Design review of a minibinder for a DUF4258 domain-containing protein

This site on the DUF4258 domain-containing protein from the Pseudomonas syringae group poses a mixed chemical problem. Arginine and lysine side chains, which are costly to remove from water, share the surface with nonpolar tryptophan, valine and proline and with exposed backbone groups.

Target sequence: MVSPIRIIGSIKSKEPLWTRQQLEDLVHVLAKDSSKVVFREHCLERLDERGVTAMEALRCLRRGSITKGPTYSKKHRNFEFRMSELPPRDIVCMVVAVNPSPEPGEIFAITVWEV

Starting binder, 94 residues: MTKKEFEKAAERSRKKLEKALKKYKVSFSIKPFRPEDIDESGVIVSLVSPDGRIALLEYDFEEETFDLNLYNPKEMAEDITEEEAEEILDEYLQ

Predicted complex (target, then binder):
Amino acid sequence: MVSPIRIIGSIKSKEPLWTRQQLEDLVHVLAKDSSKVVFREHCLERLDERGVTAMEALRCLRRGSITKGPTYSKKHRNFEFRMSELPPRDIVCMVVAVNPSPEPGEIFAITVWEV
Amino acid sequence: MTKKEFEKAAERSRKKLEKALKKYKVSFSIKPFRPEDIDESGVIVSLVSPDGRIALLEYDFEEETFDLNLYNPKEMAEDITEEEAEEILDEYLQ
């Protein structure tokens, strides 16, 4: 017996790997809903210390690019990477993590700085 | 890397990069970064050509390698040498 979800696919087929572009697109989509962005306590401290507003950080998540990584952490079951806004804007840089499946898609903002 | 070591490396890198990037006739900025909450120190260089092509070049002081992100079209090269970065930029910014 085959469930409706698997009628088309083979159980031996592997799910597509998450590419950098797929992760970047996912972050852009998720960040439109600010309730899906979890600022860790360390990141909140850095926003205050470095004069970066939460809105500037959200803008980086909504419009920025992955500039380094991603790296997958089996321990945390997430992808970790750096994102930055594009020039000519001030360069807000973030360390970001996401678990794209099967949990609800949340973005973890780990730290932030501006150059 | 200590604050003094970082400041010296940043000034050395700024001078070298300013000289090397002049041949491209682009708008560029060179900004050191040392966030301390990650173990990375370096410079980020933003480049914008007159026709709007964008690149980000990052140099890591400890690894002594470059990461280069191009955006028109989008391409990435991680952990490359100075010579490799120059070859890519020569083609991209011609």
């Amino acid at each position: 017996m085959v469930s409706p979800i698997r009628i088309i696919g083979s159980i031996k087929s592997k799910e597509p790997l998450w590419t950098r572009q797929q992760l970047e697109d996912l972050v852009h989509v998720l960040a439109k809903d600010s309730s899906k962005v979890v600022f860790r306590e360390h990141c909140l401290e850095r926003l205050d210390e470095r004069g970066v507003t939460a809105m500037e950080a959200l803008r980086c998540l909504r419009r920025g690019s992955i500039t380094k990584g991603p790296t997958y952490s089996k321990k945390h079951r997430n992808f970790e990477f750096r994102m930055s806004e594009l020039p000519p804007r001030d360069i807000v840089c973030m360390v970001v993590a996401v678990n794209p499946s099967p949990e609800p898609g949340e973005i973890f903002a780990i730290t932030v700085w501006e150059v | 890397m200590t604050k003094k070591e970082f400041e010296k490396a940043a000034e050395r890198s700024r001078k070298k990069l300013e000289k090397a990037l002049k041949k491209y006739k682009v708008s560029f900025s060179i900004k050191p970064f040392r966030p301390e909450d990650i173990d990375e120190s370096g410079v980020i260089v933003s480049l914008v050509s007159p026709d709007g092509r964008i690149a980000l070049l990052e140099y890591d002081f400890e690894e002594e390698t470059f990461d280069l992100n191009l955006y028109n079209p989008k391409e990435m090269a991680e952990d490359i040498t100075e010579e490799e970065a120059e070859e890519i930029l020569d083609e991209y910014l011609q």

Structures and outcomes are computed, not measured: each binding change reflects how a structure prediction model rates the mutant's interface.

The binder starts out touching the target through five strands and their loops. Every replacement is in the binder, and each mutant is made from and compared with the baseline, the best design so far. Replacements carry forward only when a mutant becomes the baseline.

Mutant 1. p.Pro32Ala + p.Ile38Met + p.Ile54Val + p.Glu78Asp is predicted to weaken binding. Loop residue 38 moves from target Trp113 to Val95, and the shorter acid at 78 trades a hydrogen bond with the target's Gly69 backbone for a salt bridge with its Arg20. Residue 32 still grazes target Val115, and 54 still rests on target Pro87. No single replacement can be blamed.

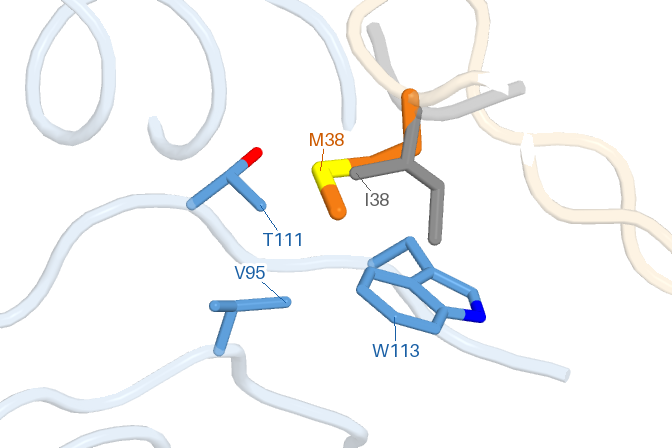
Binder p.Ile38Met, with the old side chain in gray, the new one in orange, and target Val95, Thr111 and Trp113 in blue. Each close-up shows one of several predicted models, with close polar atoms joined by dashes; the discussion ignores those that don't recur across predictions.

Mutant 2. With p.Asp37Tyr + p.Ala55Val + p.Tyr71Val + p.Lys74Tyr, predicted binding is much weaker. In the baseline's loops, Asp37 pairs with target Arg46 and Arg50, Lys74 pairs with target Glu24, and Tyr71 covers target Ser65 and Leu86. Losing those charges and that ring may be responsible, but the mutant cannot be placed reliably, so its contacts are unknown.

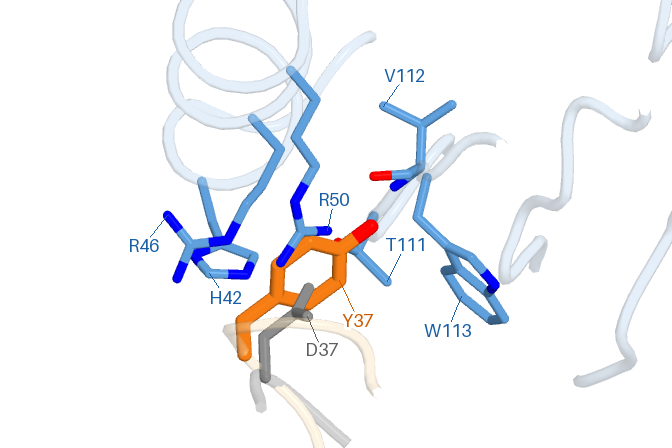
Binder p.Asp37Tyr, laid onto the earlier pose, near target His42, Arg46, Arg50 and Thr111.

Mutant 3. p.Pro35Leu is predicted to stabilize the complex and enters the baseline. This strand 1 residue stays against target Trp113 but loses its backbone hydrogen bond to target Arg50. Binder Met76 and Asp79 gain contacts with target Lys68, while binder Phe33 eases off Trp113. Leucine may suit the strand better than proline, though the mixed contact changes give no clear explanation.

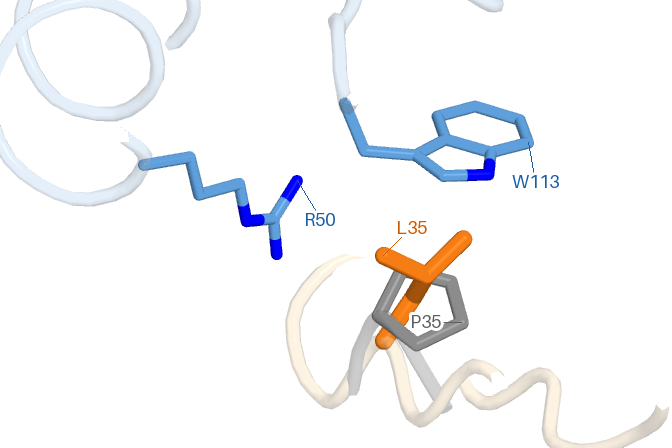
Binder p.Pro35Leu beside target Arg50 and Trp113.

Mutant 4. For p.Leu56Met, the predicted effect is positive, and Met56 is carried forward. Leucine on strand 3 only skims the target, whereas methionine settles against its Ser84, Pro87 and Ile91. The longer, flexible side chain probably fills space that branched leucine cannot reach.

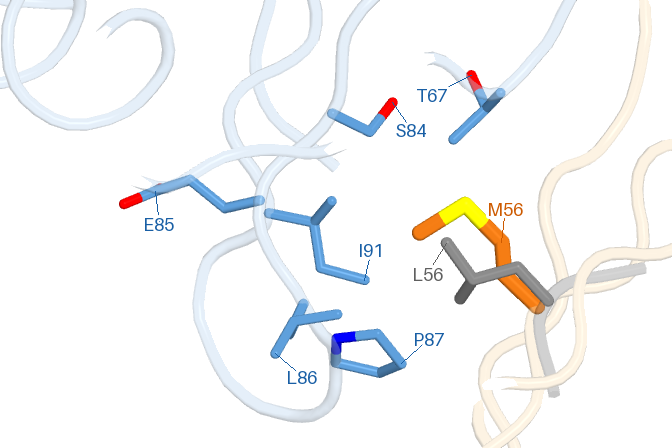
Binder p.Leu56Met among target Ser84, Pro87 and Ile91.

Mutant 5. p.Ile38Met is inferior by the score. The loop residue keeps target Thr111 and adds Val95, but binder Asp37 loses its packing against target Arg46, as do binder Met76 and Glu78 against target Lys68. The extra reach seems to cost some fit elsewhere.

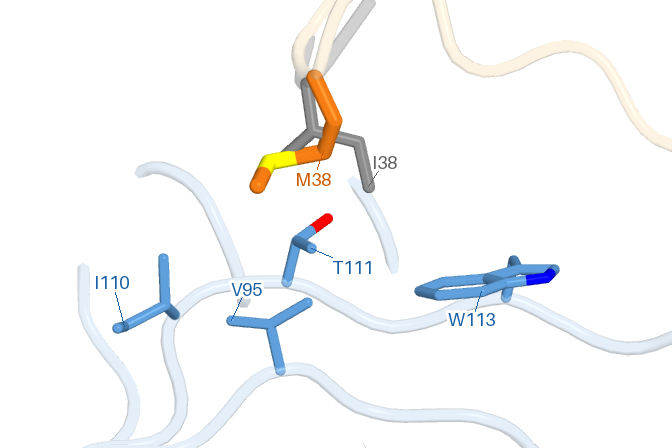
Binder p.Ile38Met with target Val95, Ile110, Thr111 and Trp113.

Mutant 6. p.Glu58Gln leaves predicted binding essentially unchanged, and the baseline stands. On strand 3, a salt bridge to target Arg82 becomes a hydrogen bond, suggesting that a neutral polar partner suffices here.

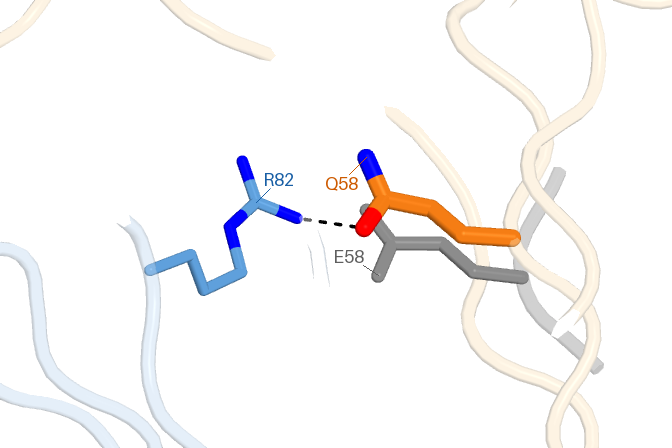
Binder p.Glu58Gln facing target Arg82.

Mutant 7. p.Phe33His + p.Asp37Gly + p.Glu40Asp + p.Glu78Asn is predicted to destabilize the complex greatly. It removes the acids at 37 and 78, partners of target Arg50 and Arg20 respectively, and shortens the one facing target Arg82. Poorer charge matching is plausible, but there is no dependable model of the new interface.

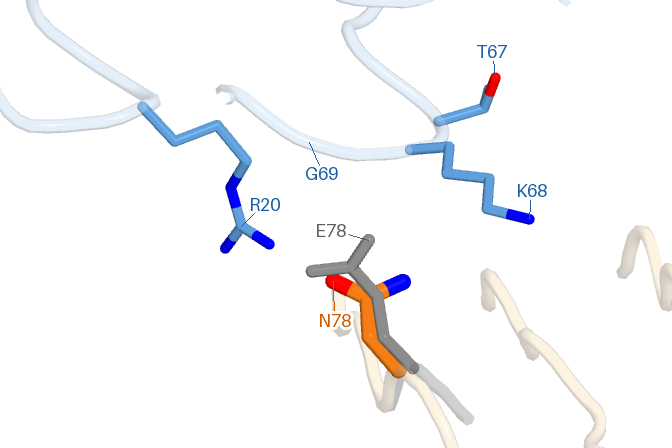
Binder p.Glu78Asn near target Arg20, Thr67, Lys68 and Gly69.

Mutant 8. For p.Lys31Glu + p.Asp37Phe + p.Tyr71Glu + p.Lys74Tyr, the predicted effect is strongly negative. Acids replace side chains lying against target Val115 and Leu86, while rings replace the charged partners of target Arg50 and Glu24. Both exchanges look chemically mismatched, although the mutant's placement is too uncertain to tell.

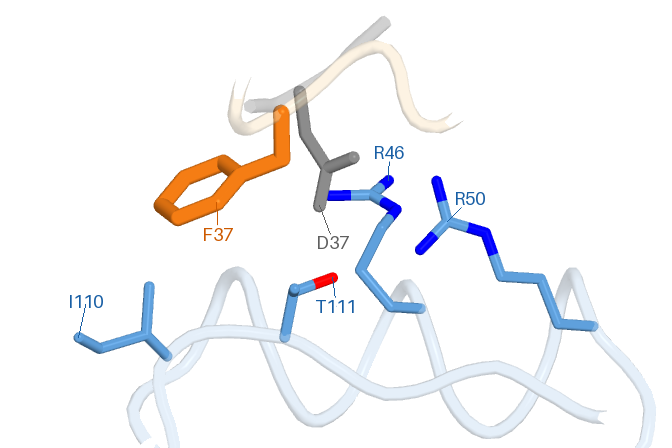
Binder p.Asp37Phe, laid onto the earlier pose, beside target Arg46, Arg50 and Thr111.

Mutant 9. p.Leu35Phe + p.Ile54Val + p.Glu78Leu + p.Asp79Phe is far inferior by the score. Baseline Glu78 and Asp79 on strand 5 form salt bridges with target Arg20 and Lys68, which nonpolar side chains cannot do. Added bulk beside target Trp113 may also matter; no trustworthy binding geometry emerges.

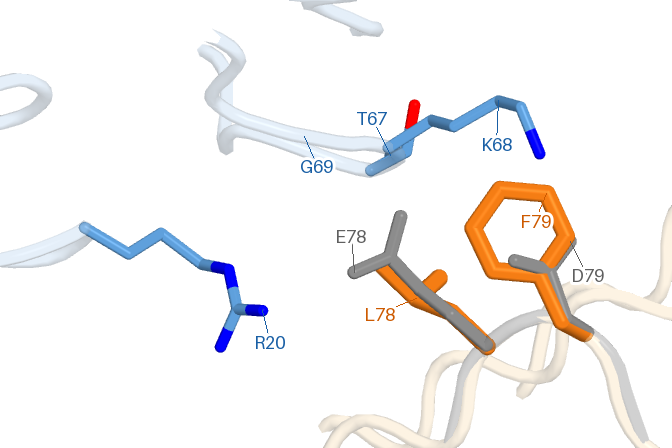
Binder p.Glu78Leu + p.Asp79Phe, laid onto the earlier pose, near target Arg20, Lys68 and Gly69.

Mutant 10. With p.Glu40Gln + p.Ser46Ile + p.Val48Tyr + p.Met76Gln, predicted binding is weaker. On strand 2, Gln40 hydrogen-bonds to target Arg82 in place of a salt bridge, residue 46 leaves target Pro87 for Ile91 and Val115, and 48 loses target Pro88. Residue 76 exchanges packing against target Thr67 and Lys68 for hydrogen bonds to target Arg20 and the Ile66 backbone. The binder shifts and its Asp37 loses target Arg46, Arg50 and Thr111 as packing or bonding partners, apart from a new salt bridge to Arg46, which may explain the decline.

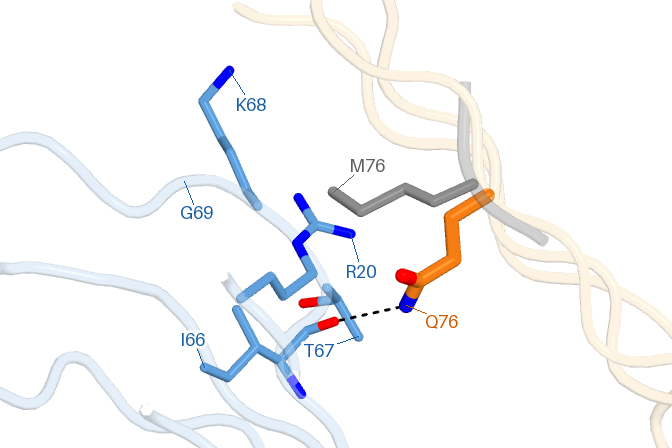
Binder p.Met76Gln with target Arg20, Ile66, Thr67 and Lys68.

Mutant 11. p.Asp37Asn is predicted to weaken binding sharply. Aspartate lies against target Arg46, pairs with Arg50 and hydrogen-bonds to Thr111; asparagine turns to target His42 instead. Because the two side chains are nearly the same size, the lost charge is the likely cause.

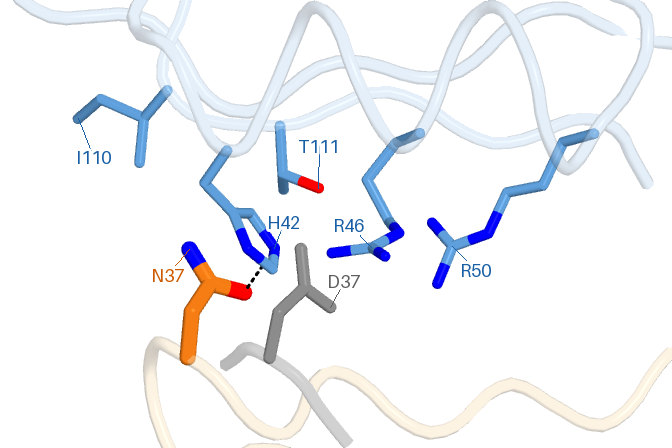
Binder p.Asp37Asn among target His42, Arg46, Arg50 and Thr111.

Mutant 12. p.Val48Glu + p.Ile54Val + p.Met56Leu + p.Lys74Asp has a large negative predicted effect. Glu48 loses target Pro88, and Leu56 undoes the packing gained in mutant 4, though Val54 keeps target Pro87. The charge reversal at 74 removes bonds to target Gln21 and Glu24. These losses probably add up, in unknown shares.

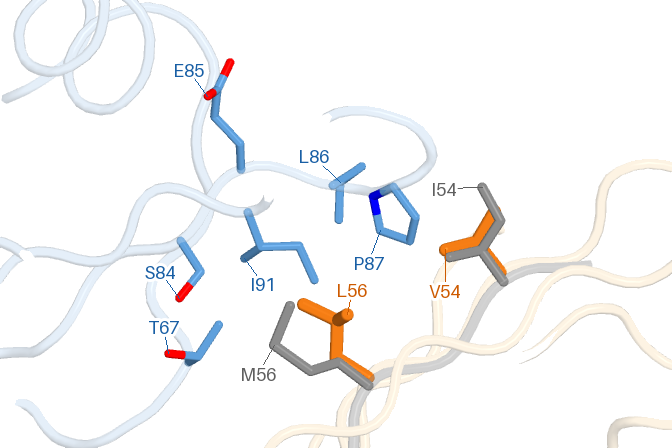
Binder p.Met56Leu + p.Ile54Val near target Ser84, Pro87 and Ile91.

Mutant 13. With p.Leu35His, predicted binding is much weaker. Histidine stays on target Trp113 and adds hydrogen bonds to it and to target Arg50, but binder Asp37 loses its Arg50 salt bridge and Arg46 packing. The new bonds apparently do not compensate for disturbing the nearby acid.

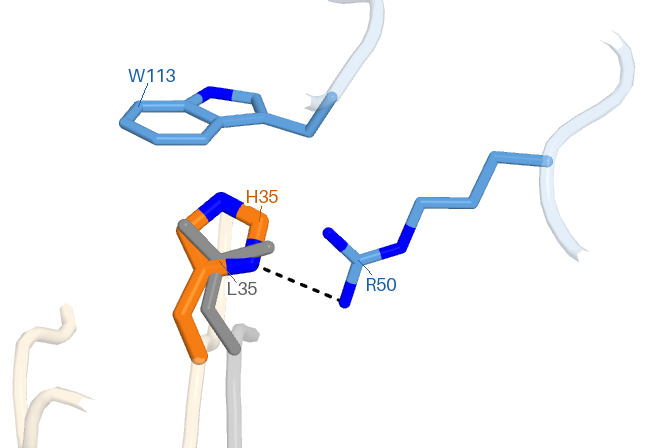
Binder p.Leu35His beside target Arg50 and Trp113.

Mutant 14. p.Asp37Glu + p.Glu40Gln + p.Leu47Ile + p.Ile54Ser is predicted to strengthen binding, and all four join the baseline. Glu37 keeps the aspartate's contacts and adds packing against target Thr111. Gln40 holds target Arg82 by a hydrogen bond rather than a salt bridge, and Ser54 stays on target Pro87, which Ile47 now brushes. Binder Phe33 also returns to target Trp113. The longer acid may help, but its contribution is not isolated.

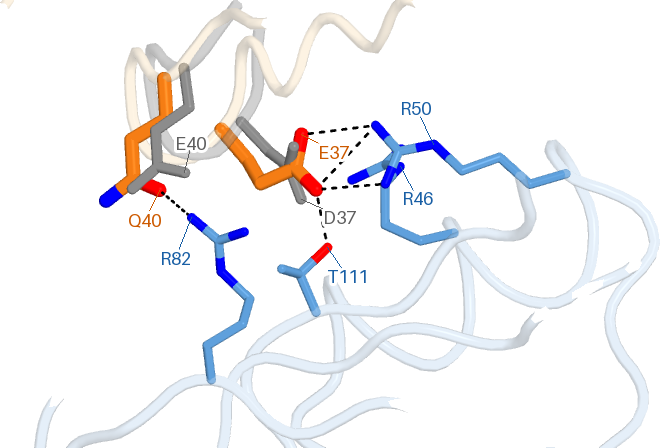
Binder p.Asp37Glu + p.Glu40Gln with target Arg46, Arg50, Arg82 and Thr111.

Mutant 15. p.Phe33Tyr + p.Leu35Asn + p.Glu37Asn + p.Ile47Phe is predicted to destabilize the complex severely. Tyr33, Asn35 and Asn37 form hydrogen bonds to target Arg82, Thr111 and Arg46 respectively. However, the salt bridge from 37 to target Arg50 disappears, and binder Met56 leaves target Ser84 and Ile91. As in mutant 11, an amide seems a poor substitute for this acid.

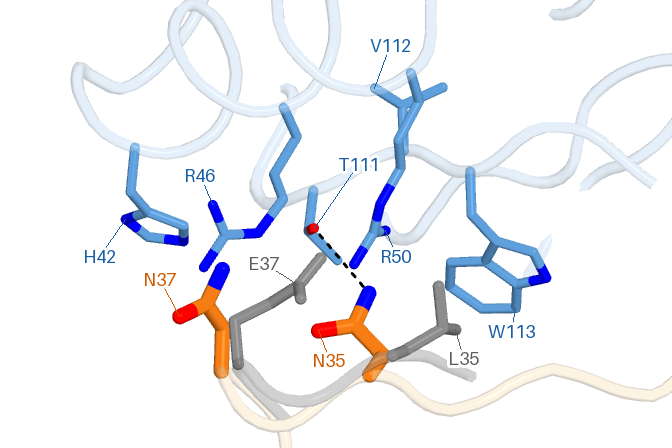
Binder p.Glu37Asn + p.Leu35Asn near target His42, Arg46, Arg50, Thr111 and Trp113.

Mutant 16. For p.Phe33Asn + p.Leu35Phe + p.Glu58Asn + p.Lys74Gln, the predicted effect is strongly negative. Both strand 1 side chains on target Trp113 change, and the charges pairing with target Arg82 and Glu24 are removed. The model finds no convincing arrangement, leaving the cause unresolved.

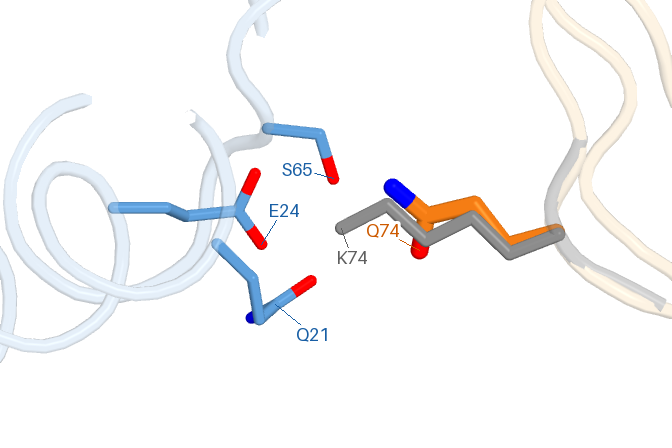
Binder p.Lys74Gln, laid onto the earlier pose, near target Gln21, Glu24 and Ser65.

Mutant 17. p.Leu35Phe is far inferior by the score. Where leucine meets only target Trp113, the ring also reaches target Arg82, Cys93 and Val115. The binder shifts, and its Phe33, Glu37 and Ser46 lose their packing against target Trp113, Arg46 and Pro87 respectively. Accommodating the ring appears to pull the wider interface out of position.

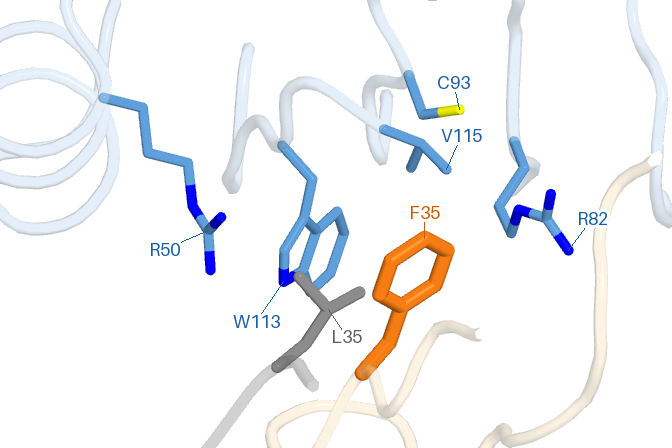
Binder p.Leu35Phe among target Arg82, Cys93, Trp113 and Val115.

Mutant 18. p.Phe33Ile is predicted to weaken binding greatly. Phenylalanine lies against target Trp113, which isoleucine scarcely reaches, and binder Met56 loses target Ser84 and Ile91. In this baseline, a flat aromatic ring probably suits the tryptophan better than a shorter, branched side chain.

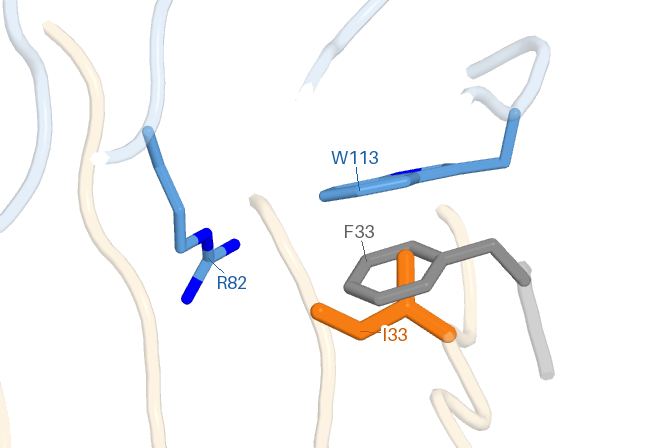
Binder p.Phe33Ile beside target Arg82 and Trp113.

Mutant 19. With p.Arg34Met + p.Leu35Asp + p.Glu58Gln + p.Glu63Lys, predicted binding is stronger, and this mutant becomes the baseline. Asp35 keeps target Trp113, hydrogen-bonds to target His42 and Thr111, and pairs with target Arg46. Binder Glu37 gives up its Arg50 salt bridge and moves to His42, so Asp35 may take over as the anchoring acid. Met34 removes a positive charge near target Arg50 and bonds to it through the binder backbone. Gln58 hydrogen-bonds to target Arg82 and the Thr67 backbone, while Lys63 brings a like charge close to target Lys68. The gain belongs to the set as a whole.

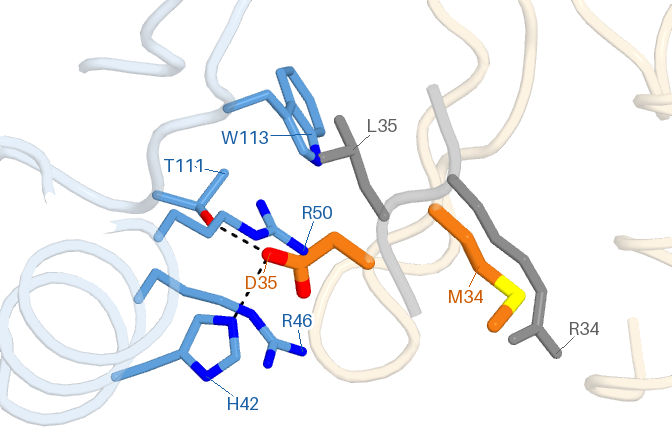
Binder p.Leu35Asp + p.Arg34Met with target His42, Arg46, Arg50, Thr111 and Trp113.

The best design overall is mutant 19, whose interface is modelled with confidence and whose predicted binding is far stronger than at the start. Relative to the starting binder, it carries p.Arg34Met + p.Pro35Asp + p.Asp37Glu + p.Glu40Gln + p.Leu47Ile + p.Ile54Ser + p.Leu56Met + p.Glu58Gln + p.Glu63Lys.

Final sequence: MTKKEFEKAAERSRKKLEKALKKYKVSFSIKPFMDEEIDQSGVIVSIVSPDGRSAMLQYDFEKETFDLNLYNPKEMAEDITEEEAEEILDEYLQ

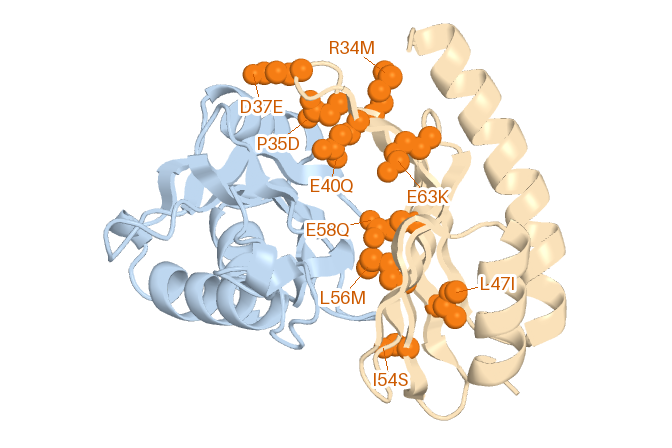
The whole final complex, with the target in pale blue, the binder in pale orange and side chains that differ from the start as orange spheres.

The predictions favor a binder that presents an acid to the target patch of His42, Arg46, Arg50 and Thr111. Aspartate or glutamate at binder position 37 supplies it, joined by aspartate at 35 in the best design. They also favor phenylalanine at 33 against target Trp113, isoleucine over methionine at 38, and methionine at 56 against target Ser84 and Pro87. Target Arg82 appears content with glutamine at binder positions 40 and 58.

The best design also retains Val48 by target Pro88, Tyr71 on target Leu86, Lys74 opposite target Glu24, and Met76, Glu78 and Asp79 along target Thr67 to Gly69. These positions change only in combinations, so their individual importance is less certain.

The predictions disfavor neutralizing binder position 37, placing histidine or phenylalanine at 35, and exchanging the ring at 33 for isoleucine. More generally, they caution against adding local contacts that displace the binder or leave the target's Arg46 and Arg50 patch without an acidic partner.